Point mutations in a minibinder against the acetolactate synthase small subunit

Target, the small subunit of a bacterial acetolactate synthase: MKRIYSVLVENRSGVLCKVAGLFSRRCFNIDSLAVGETDDREVSRMTIVSSGDERTIEQIEKQLNKKLDVIKVKTFDEISSISRELLLMKVKYNKSNRRDIMENCEIMNAQIVDMSKHTMLIQMCDTPERIQLLISMFKSVSIVEVARTGTLALPKCSETD

Starting binder, 63 residues: GIVIFIWKVEVGEATVDVTFTTRDKKDFDKYKEAVEHIAKVTAEGLGTDDVKITFSMIEGLNN

Folding the sequences together gives this model.
Amino acid sequence: MKRIYSVLVENRSGVLCKVAGLFSRRCFNIDSLAVGETDDREVSRMTIVSSGDERTIEQIEKQLNKKLDVIKVKTFDEISSISRELLLMKVKYNKSNRRDIMENCEIMNAQIVDMSKHTMLIQMCDTPERIQLLISMFKSVSIVEVARTGTLALPKCSETD
Amino acid sequence: GIVIFIWKVEVGEATVDVTFTTRDKKDFDKYKEAVEHIAKVTAEGLGTDDVKITFSMIEGLNN
């Protein structure tokens, strides 16, 4: 079962390490952890995607709510939220596969943002599921490096209005 | 502008993508220390020393 946690924390020295350390010791089913400042520079939002059974999910939420400097914890599923991930993927290409790579990027709404004689840098900002699909389509291509931000998510407007 | 620091933390067979978005590039060392601490604690919890950390950085990607 996949669950998204949105955790507002005070942006103080060491708080991010303390919260992340909690997850590391209790839940190694974390798929991604993304942290960034909100519109208030003293407050950061952590977006955590975790897979586990219902009991593990409930324990994570309880432990987060007990932590110092945690302002608010929300949990939601994929249906009630909008999620995005940014991918940068560098691939080697040759004359025989260049067109196929470009066509796959067009199909998936991915962008080629840099290019050399032998490599392309591909960008995609989409749902985590579509990001994984793109990577899977490129498994037969020589992948030089991949950077994935992990999931950012917020509740749909209908869920907070 | 805005910078995205990205770490891929591999501990045994587990993989975690860890991302910090900041306006201040000079905080890199602080975030790196936090990621290394997370990796160390995770490795101790899993009883392994099989740790690999890969770093990437994203700055302005508009075309």

The binder's second strand pairs with a target strand through backbone hydrogen bonds to Leu33 and Val35. The binder's helix lies against a target helix that includes Cys17, Ala20, Ser24 and Arg25. Its first strand meets target Arg148 and Thr149, and its third reaches target Leu86 and Leu88.

All structures and outcomes here are computed, and none has been tested in the laboratory. Each variant is made from the baseline, the best design so far, and compared with it. Mutations are always in the binder.

1. Asp17 to Asn changes a second-strand residue that pairs with the backbone of target Leu33 and sits near the like charge of target Glu85. Predicted affinity is about the same, and Asp17 stays. Asn keeps the backbone bond and removes the charge, which suggests that the repulsion costs little.

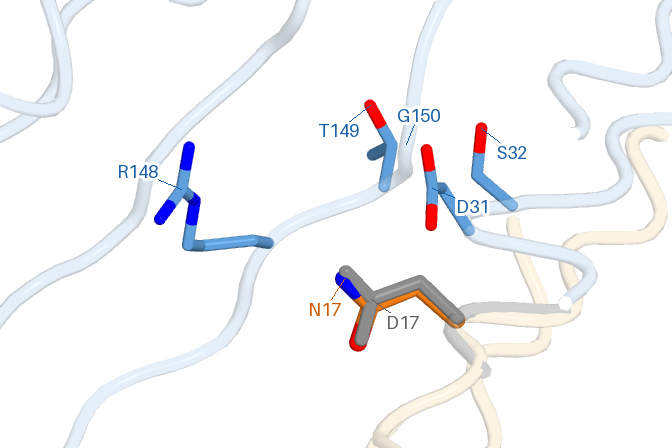
Asp17 to Asn, with the old side chain gray, the new one orange, and target Asp31, Ser32, Arg148 and Thr149 blue. Each close-up shows one of several predicted models, with close polar atoms joined by dashes; the discussion ignores those that don't recur across predictions.

2. Val16 to Glu comes with Ser56 to Asp. Val16, on the second strand, rests against target Ile30, while Ser56, on the third, grazes target Val146 and Ala147. The variant is predicted to bind far more weakly and is dropped. It has no reliable bound position. Placing acids beside nonpolar residues is a likely cause, though either mutation could be responsible.

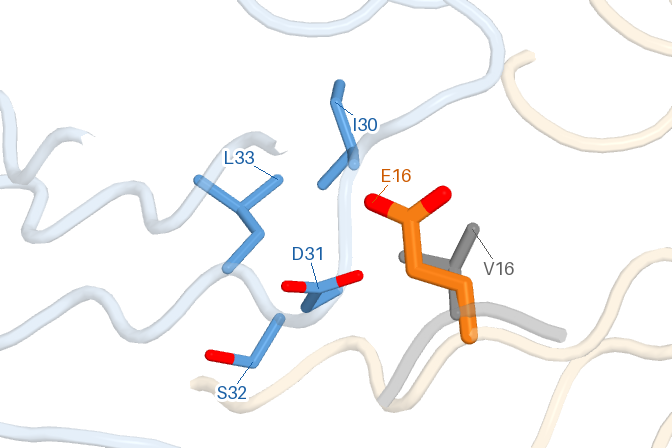
Val16 to Glu, overlaid on the baseline's pose, with target Ile30, Asp31, Ser32 and Leu33.

3. In the helix, Ile38 to Arg and Thr42 to Asn replace residues that respectively contact target Ala20 and hydrogen-bond to target Ser24. Predicted affinity falls sharply, so neither is kept. The complex cannot be modelled with confidence. A long, charged arginine probably fits poorly against Ala20, but its effect is not separated from that of Asn42.

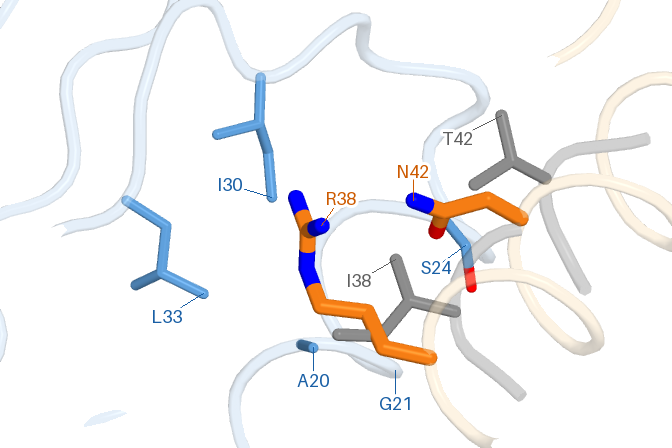
Ile38 to Arg and Thr42 to Asn, facing target Ala20, Gly21, Ser24 and Ile30.

4. Thr19 to Tyr alters the middle of the paired strand. Thr19 makes backbone bonds with target Leu33 and Val35, lies against Ala34 and Thr149, and hydrogen-bonds to the Thr149 backbone. The variant is inferior by the score and is set aside. Its placement on the target is uncertain, plausibly because an aromatic ring needs more room than this site offers.

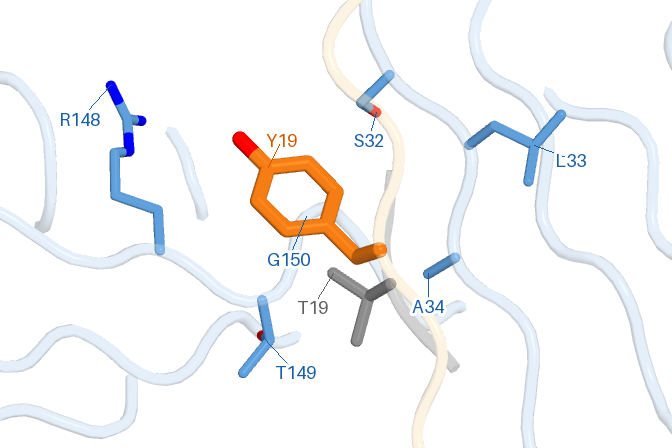
Thr19 to Tyr among target Leu33, Ala34, Arg148 and Thr149.

5. Ala14 to Gln is combined with Ile38 to Leu. Ala14, on the second strand, has no consistent partner, and Ile38 sits on target Ala20. Predicted affinity rises, and both mutations enter the baseline. Gln14 brushes target Asn29 and Ile30, while Leu38 keeps the Ala20 contact. Either the longer reach or the reshaped hydrophobic side chain could account for the gain.

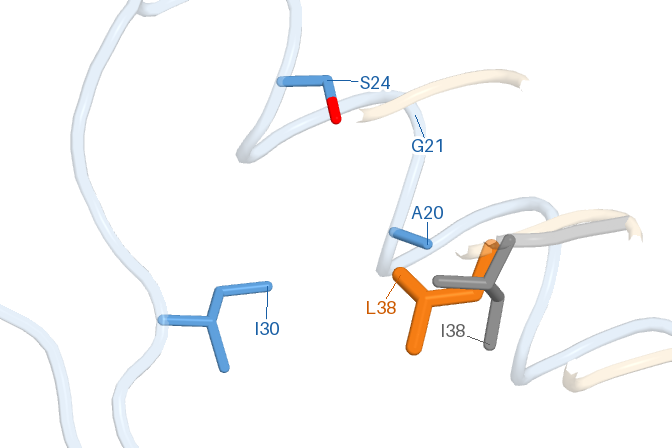
Ile38 to Leu beside target Ala20, Gly21, Ser24 and Ile30.

6. Ile58 to Glu replaces a third-strand residue that leans on target Leu88. This variant is predicted to bind more weakly, so Ile58 remains. Glu still reaches Leu88, but a carboxylate is presumably a poorer partner for leucine than a hydrocarbon is.

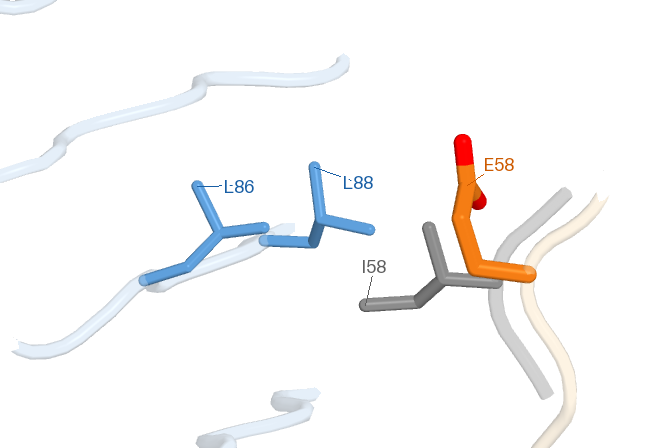
Ile58 to Glu next to target Leu86 and Leu88.

7. Val41 to Ser affects a helix residue in light contact with target Gly21 and Ser24. Predicted affinity hardly moves, and the baseline stands. Ser still skims Ser24, and so slight a contact appears to tolerate either side chain.

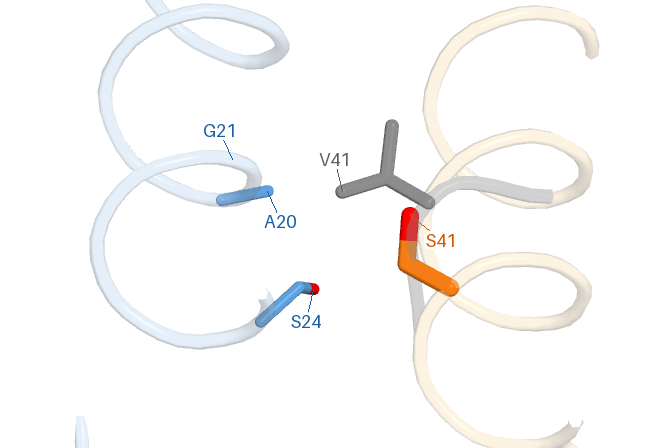
Val41 to Ser opposite target Ala20, Gly21 and Ser24.

8. Thr19 to Trp is paired with Leu61 to Val. Thr19 is tucked against target Ala34 and Thr149, whereas Leu61, in a loop, only just reaches target Leu86. The variant is far inferior by the score and is discarded. No dependable binding geometry emerges. Given the Tyr19 result, crowding by tryptophan is the likelier cause, although Val61 is not tested alone.

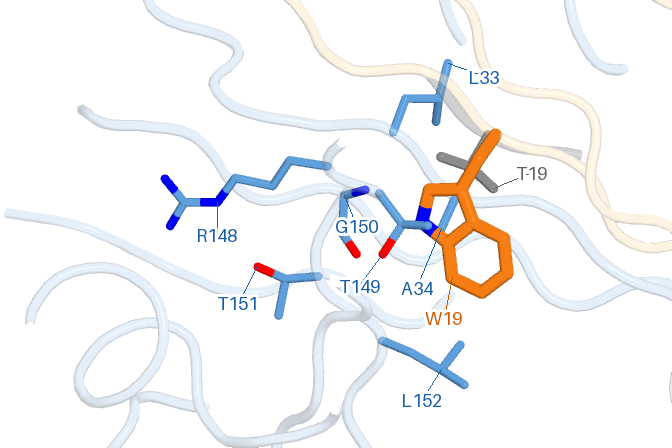
Thr19 to Trp with target Leu33, Ala34 and Arg148 through Leu152.

9. Thr42 to Leu changes a helix residue that, in this baseline, lightly touches target Ser24. Predicted binding is much the same, and Thr42 is retained. Leu grazes target Ser24 and Ile30. Nearby, binder Val16 gains contact with target Ser32 while binder Val18 loses target Leu33, so the small shifts may cancel.

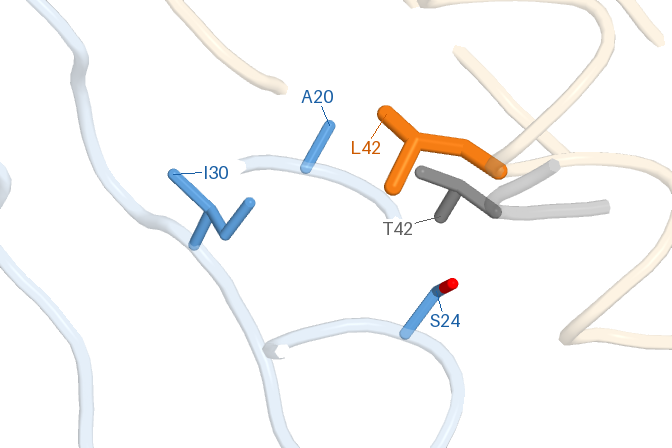
Thr42 to Leu near target Ala20, Ser24 and Ile30.

10. Lys30 to Phe puts a ring where the binder's helix meets target Ser13. The variant is about level by the score and is not adopted. Phe contacts the same serine, which probably offers it little nonpolar surface to cover.

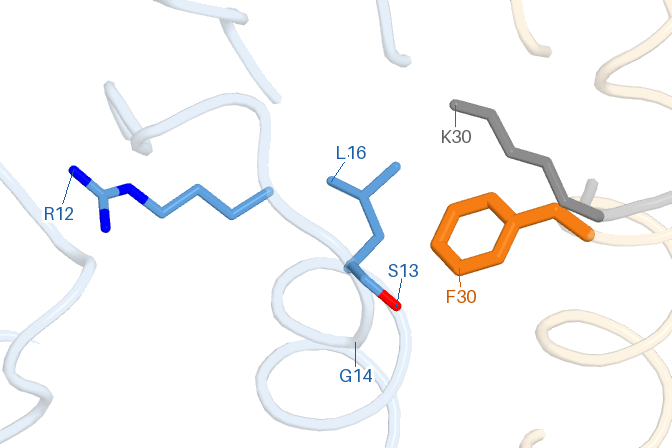
Lys30 to Phe alongside target Arg12, Ser13, Gly14 and Leu16.

11. Gly45 to Arg adds a side chain at a helix position that has only a faint contact with target Cys27. The variant is predicted to bind more tightly and becomes the baseline. Arg45 hydrogen-bonds to the backbone of target Ser24, Cys27 and Phe28 and lies along Arg25. The target helix ends here, and exposed carbonyls at a helix end generally suit a positive hydrogen-bond donor, which may explain the gain.

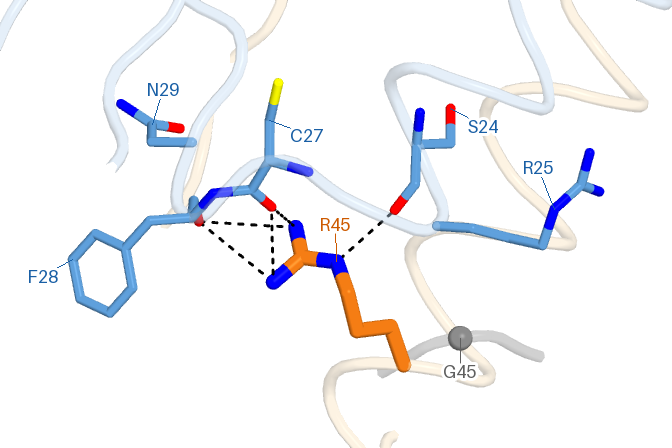
Gly45 to Arg with target Ser24, Arg25, Cys27 and Phe28.

12. Ile6 to Glu introduces an acid on the first strand, where Ile6 presses against target Arg148. Predicted affinity falls steeply, and Ile6 stays. Glu touches Arg148 and hydrogen-bonds to its backbone, but forms no salt bridge. Binder Ile58 also gains target Ala147, and binder Asp17 is no longer close to target Glu85. These contacts do not explain the loss, which may reflect the cost of partly burying a charge.

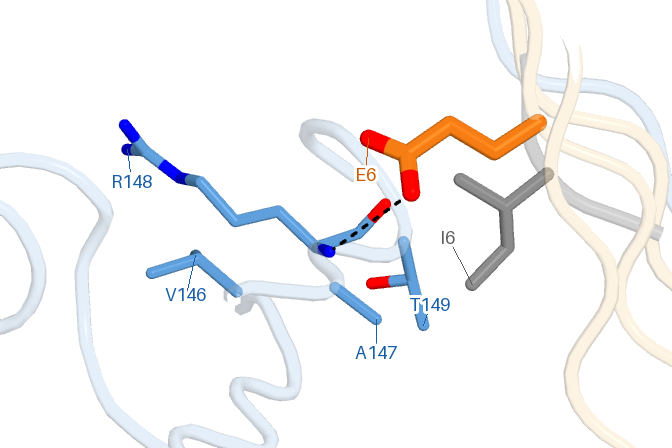
Ile6 to Glu against target Val146, Ala147, Arg148 and Thr149.

13. Ile6 to Tyr places an aromatic residue at the same contact with target Arg148. The variant is predicted to bind much more weakly and is rejected. Tyr lies against both Ala147 and Arg148 of the target, so touching more residues is no guarantee of a better fit. Together with Glu6, it suggests a preference for a compact aliphatic side chain that suits a strand.

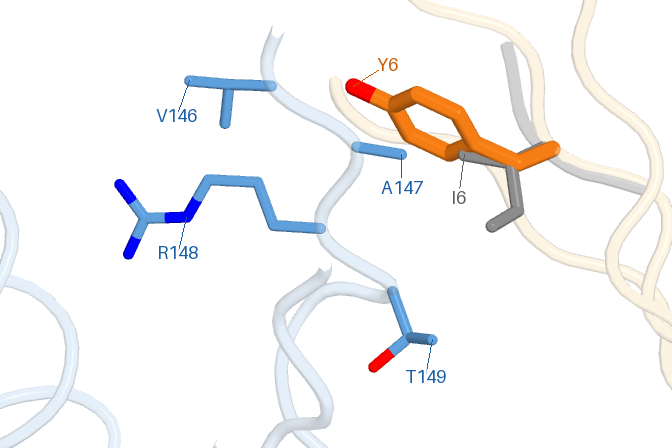
Ile6 to Tyr against target Val146, Ala147, Arg148 and Thr149.

14. Thr19 to Ser removes a methyl group from the residue adjoining target Ala34 and Thr149. The result is superior by the score, and Ser19 is carried forward. It keeps the strand pairing and both kinds of contact with Thr149, but gives up Ala34. Binder Asp17 now rests on target Arg148, and binder Thr22 hydrogen-bonds to target Glu37. A smaller residue may let the strands settle together, consistent with the Tyr and Trp results.

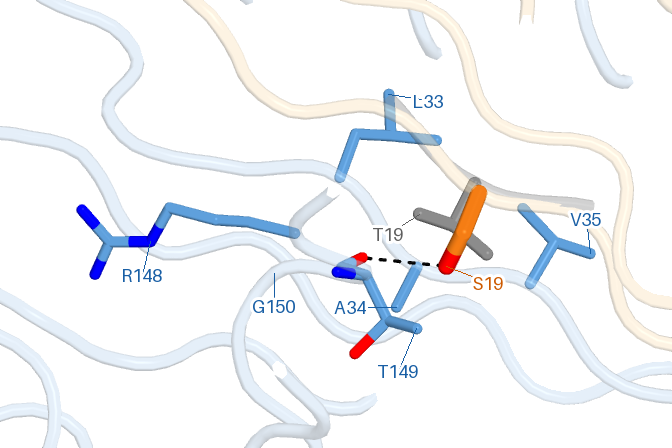
Thr19 to Ser among target Leu33, Ala34, Val35 and Thr149.

15. Glu33 to Asp shortens a helix residue at the fringe of target Cys17. There is no clear change in predicted affinity, so Glu33 remains. Asp makes the same marginal contact, suggesting that length matters little here.

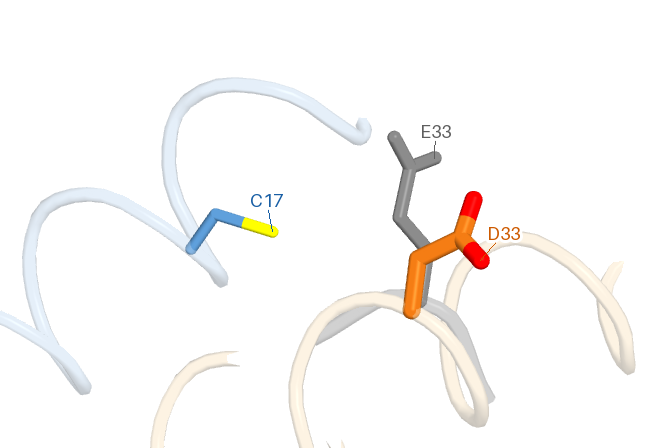
Glu33 to Asp near target Cys17.

16. Arg45 to Lys comes with Gly60 to Asn. Arg45 bonds to the backbone of target Ser24, Cys27 and Phe28 and contacts Arg25, while Gly60, in a binder loop, has no lasting contact. The variant is predicted to bind about as tightly, and the baseline is unchanged. Lys keeps the Arg25 contact and the Cys27 bond, and Asn60 finds no partner. A long, positive donor may matter more than the exact set of bonds.

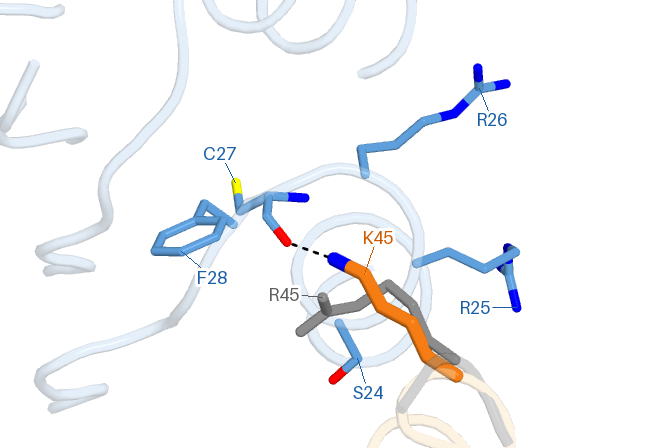
Arg45 to Lys with target Ser24, Arg25, Cys27 and Phe28.

17. Ala34 to Val enlarges a binder helix residue seated on target Leu16 and Cys17. Predicted affinity rises, making this the baseline. Val keeps both partners and probably fills the space beside them more fully. Binder Lys30 picks up contact with target Ser13, while binder Phe20 loses target Leu16 and binder Arg45 loses its bond to target Phe28.

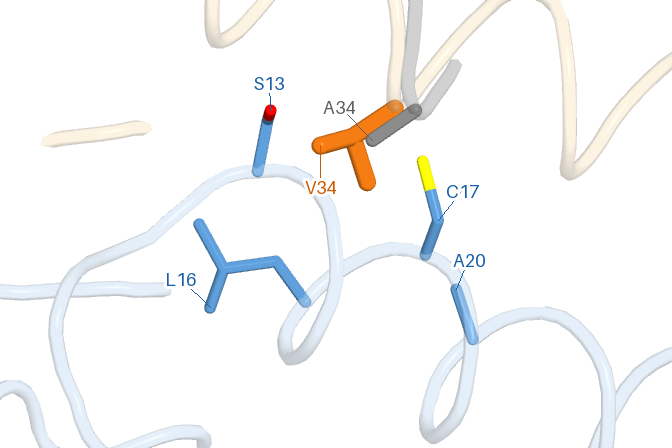
Binder Ala34 to Val facing target Ser13, Leu16, Cys17 and Ala20.

18. Leu38 to Ile is combined with Arg45 to Lys. Leu38 covers target Ala20, and Arg45 bonds to the backbone of target Ser24 and Cys27 while lying along Arg25. Predicted affinity holds roughly steady, and neither mutation is kept. The new residues preserve those contacts, although binder Val16, Val18 and Thr42 lose their respective interactions with target Ser32, Leu33 and Ser24. The two conservative substitutions appear to be tolerated together.

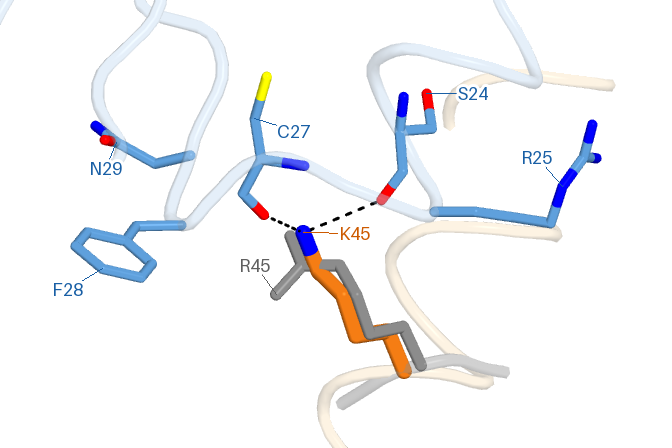
Arg45 to Lys beside target Ser24, Arg25, Cys27 and Asn29.

The best design overall is variant 17, which is far superior to the start by the score and has a confidently predicted interface. It carries Ala14 to Gln, Thr19 to Ser, Ala34 to Val, Ile38 to Leu and Gly45 to Arg.

Final binder: GIVIFIWKVEVGEQTVDVSFTTRDKKDFDKYKEVVEHLAKVTAERLGTDDVKITFSMIEGLNN

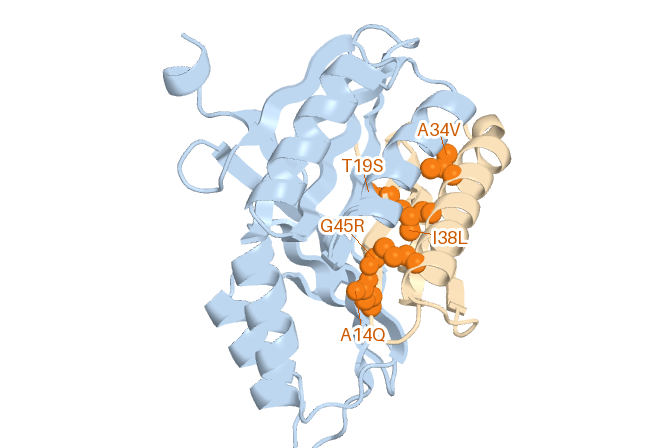
The whole final complex, with the target pale blue, the binder pale orange and the side chains that differ from the start as orange spheres.

Against this target, the predictions favor a binder whose residues 17, 19 and 21 pair with the target backbone from Asp31 to Glu37. Binder position 19 does best with a small side chain able to hydrogen-bond to target Thr149, with Ser ahead of Thr. Around that strand they favor aliphatic residues: binder Ile6 against target Ala147 to Thr149, Ile58 against target Leu88 and, less certainly, Val16 against target Ile30. Binder Gln14 reaches target Phe28 and Asn29 in the final model, though its own contribution is not isolated.

On the binder's helix, the predictions favor Val over Ala at 34 against target Leu16 and Cys17, Leu or Ile at 38 over target Ala20, and Arg or Lys at 45 to meet the backbone at the end of the target helix. The single substitutions tried at binder positions 17, 30, 33, 41 and 42 make little difference. The changes to avoid are aromatic bulk at 6 or 19 and acids at 6 or 58, and probably also charge at 16 or 38, where the evidence comes only from paired mutations.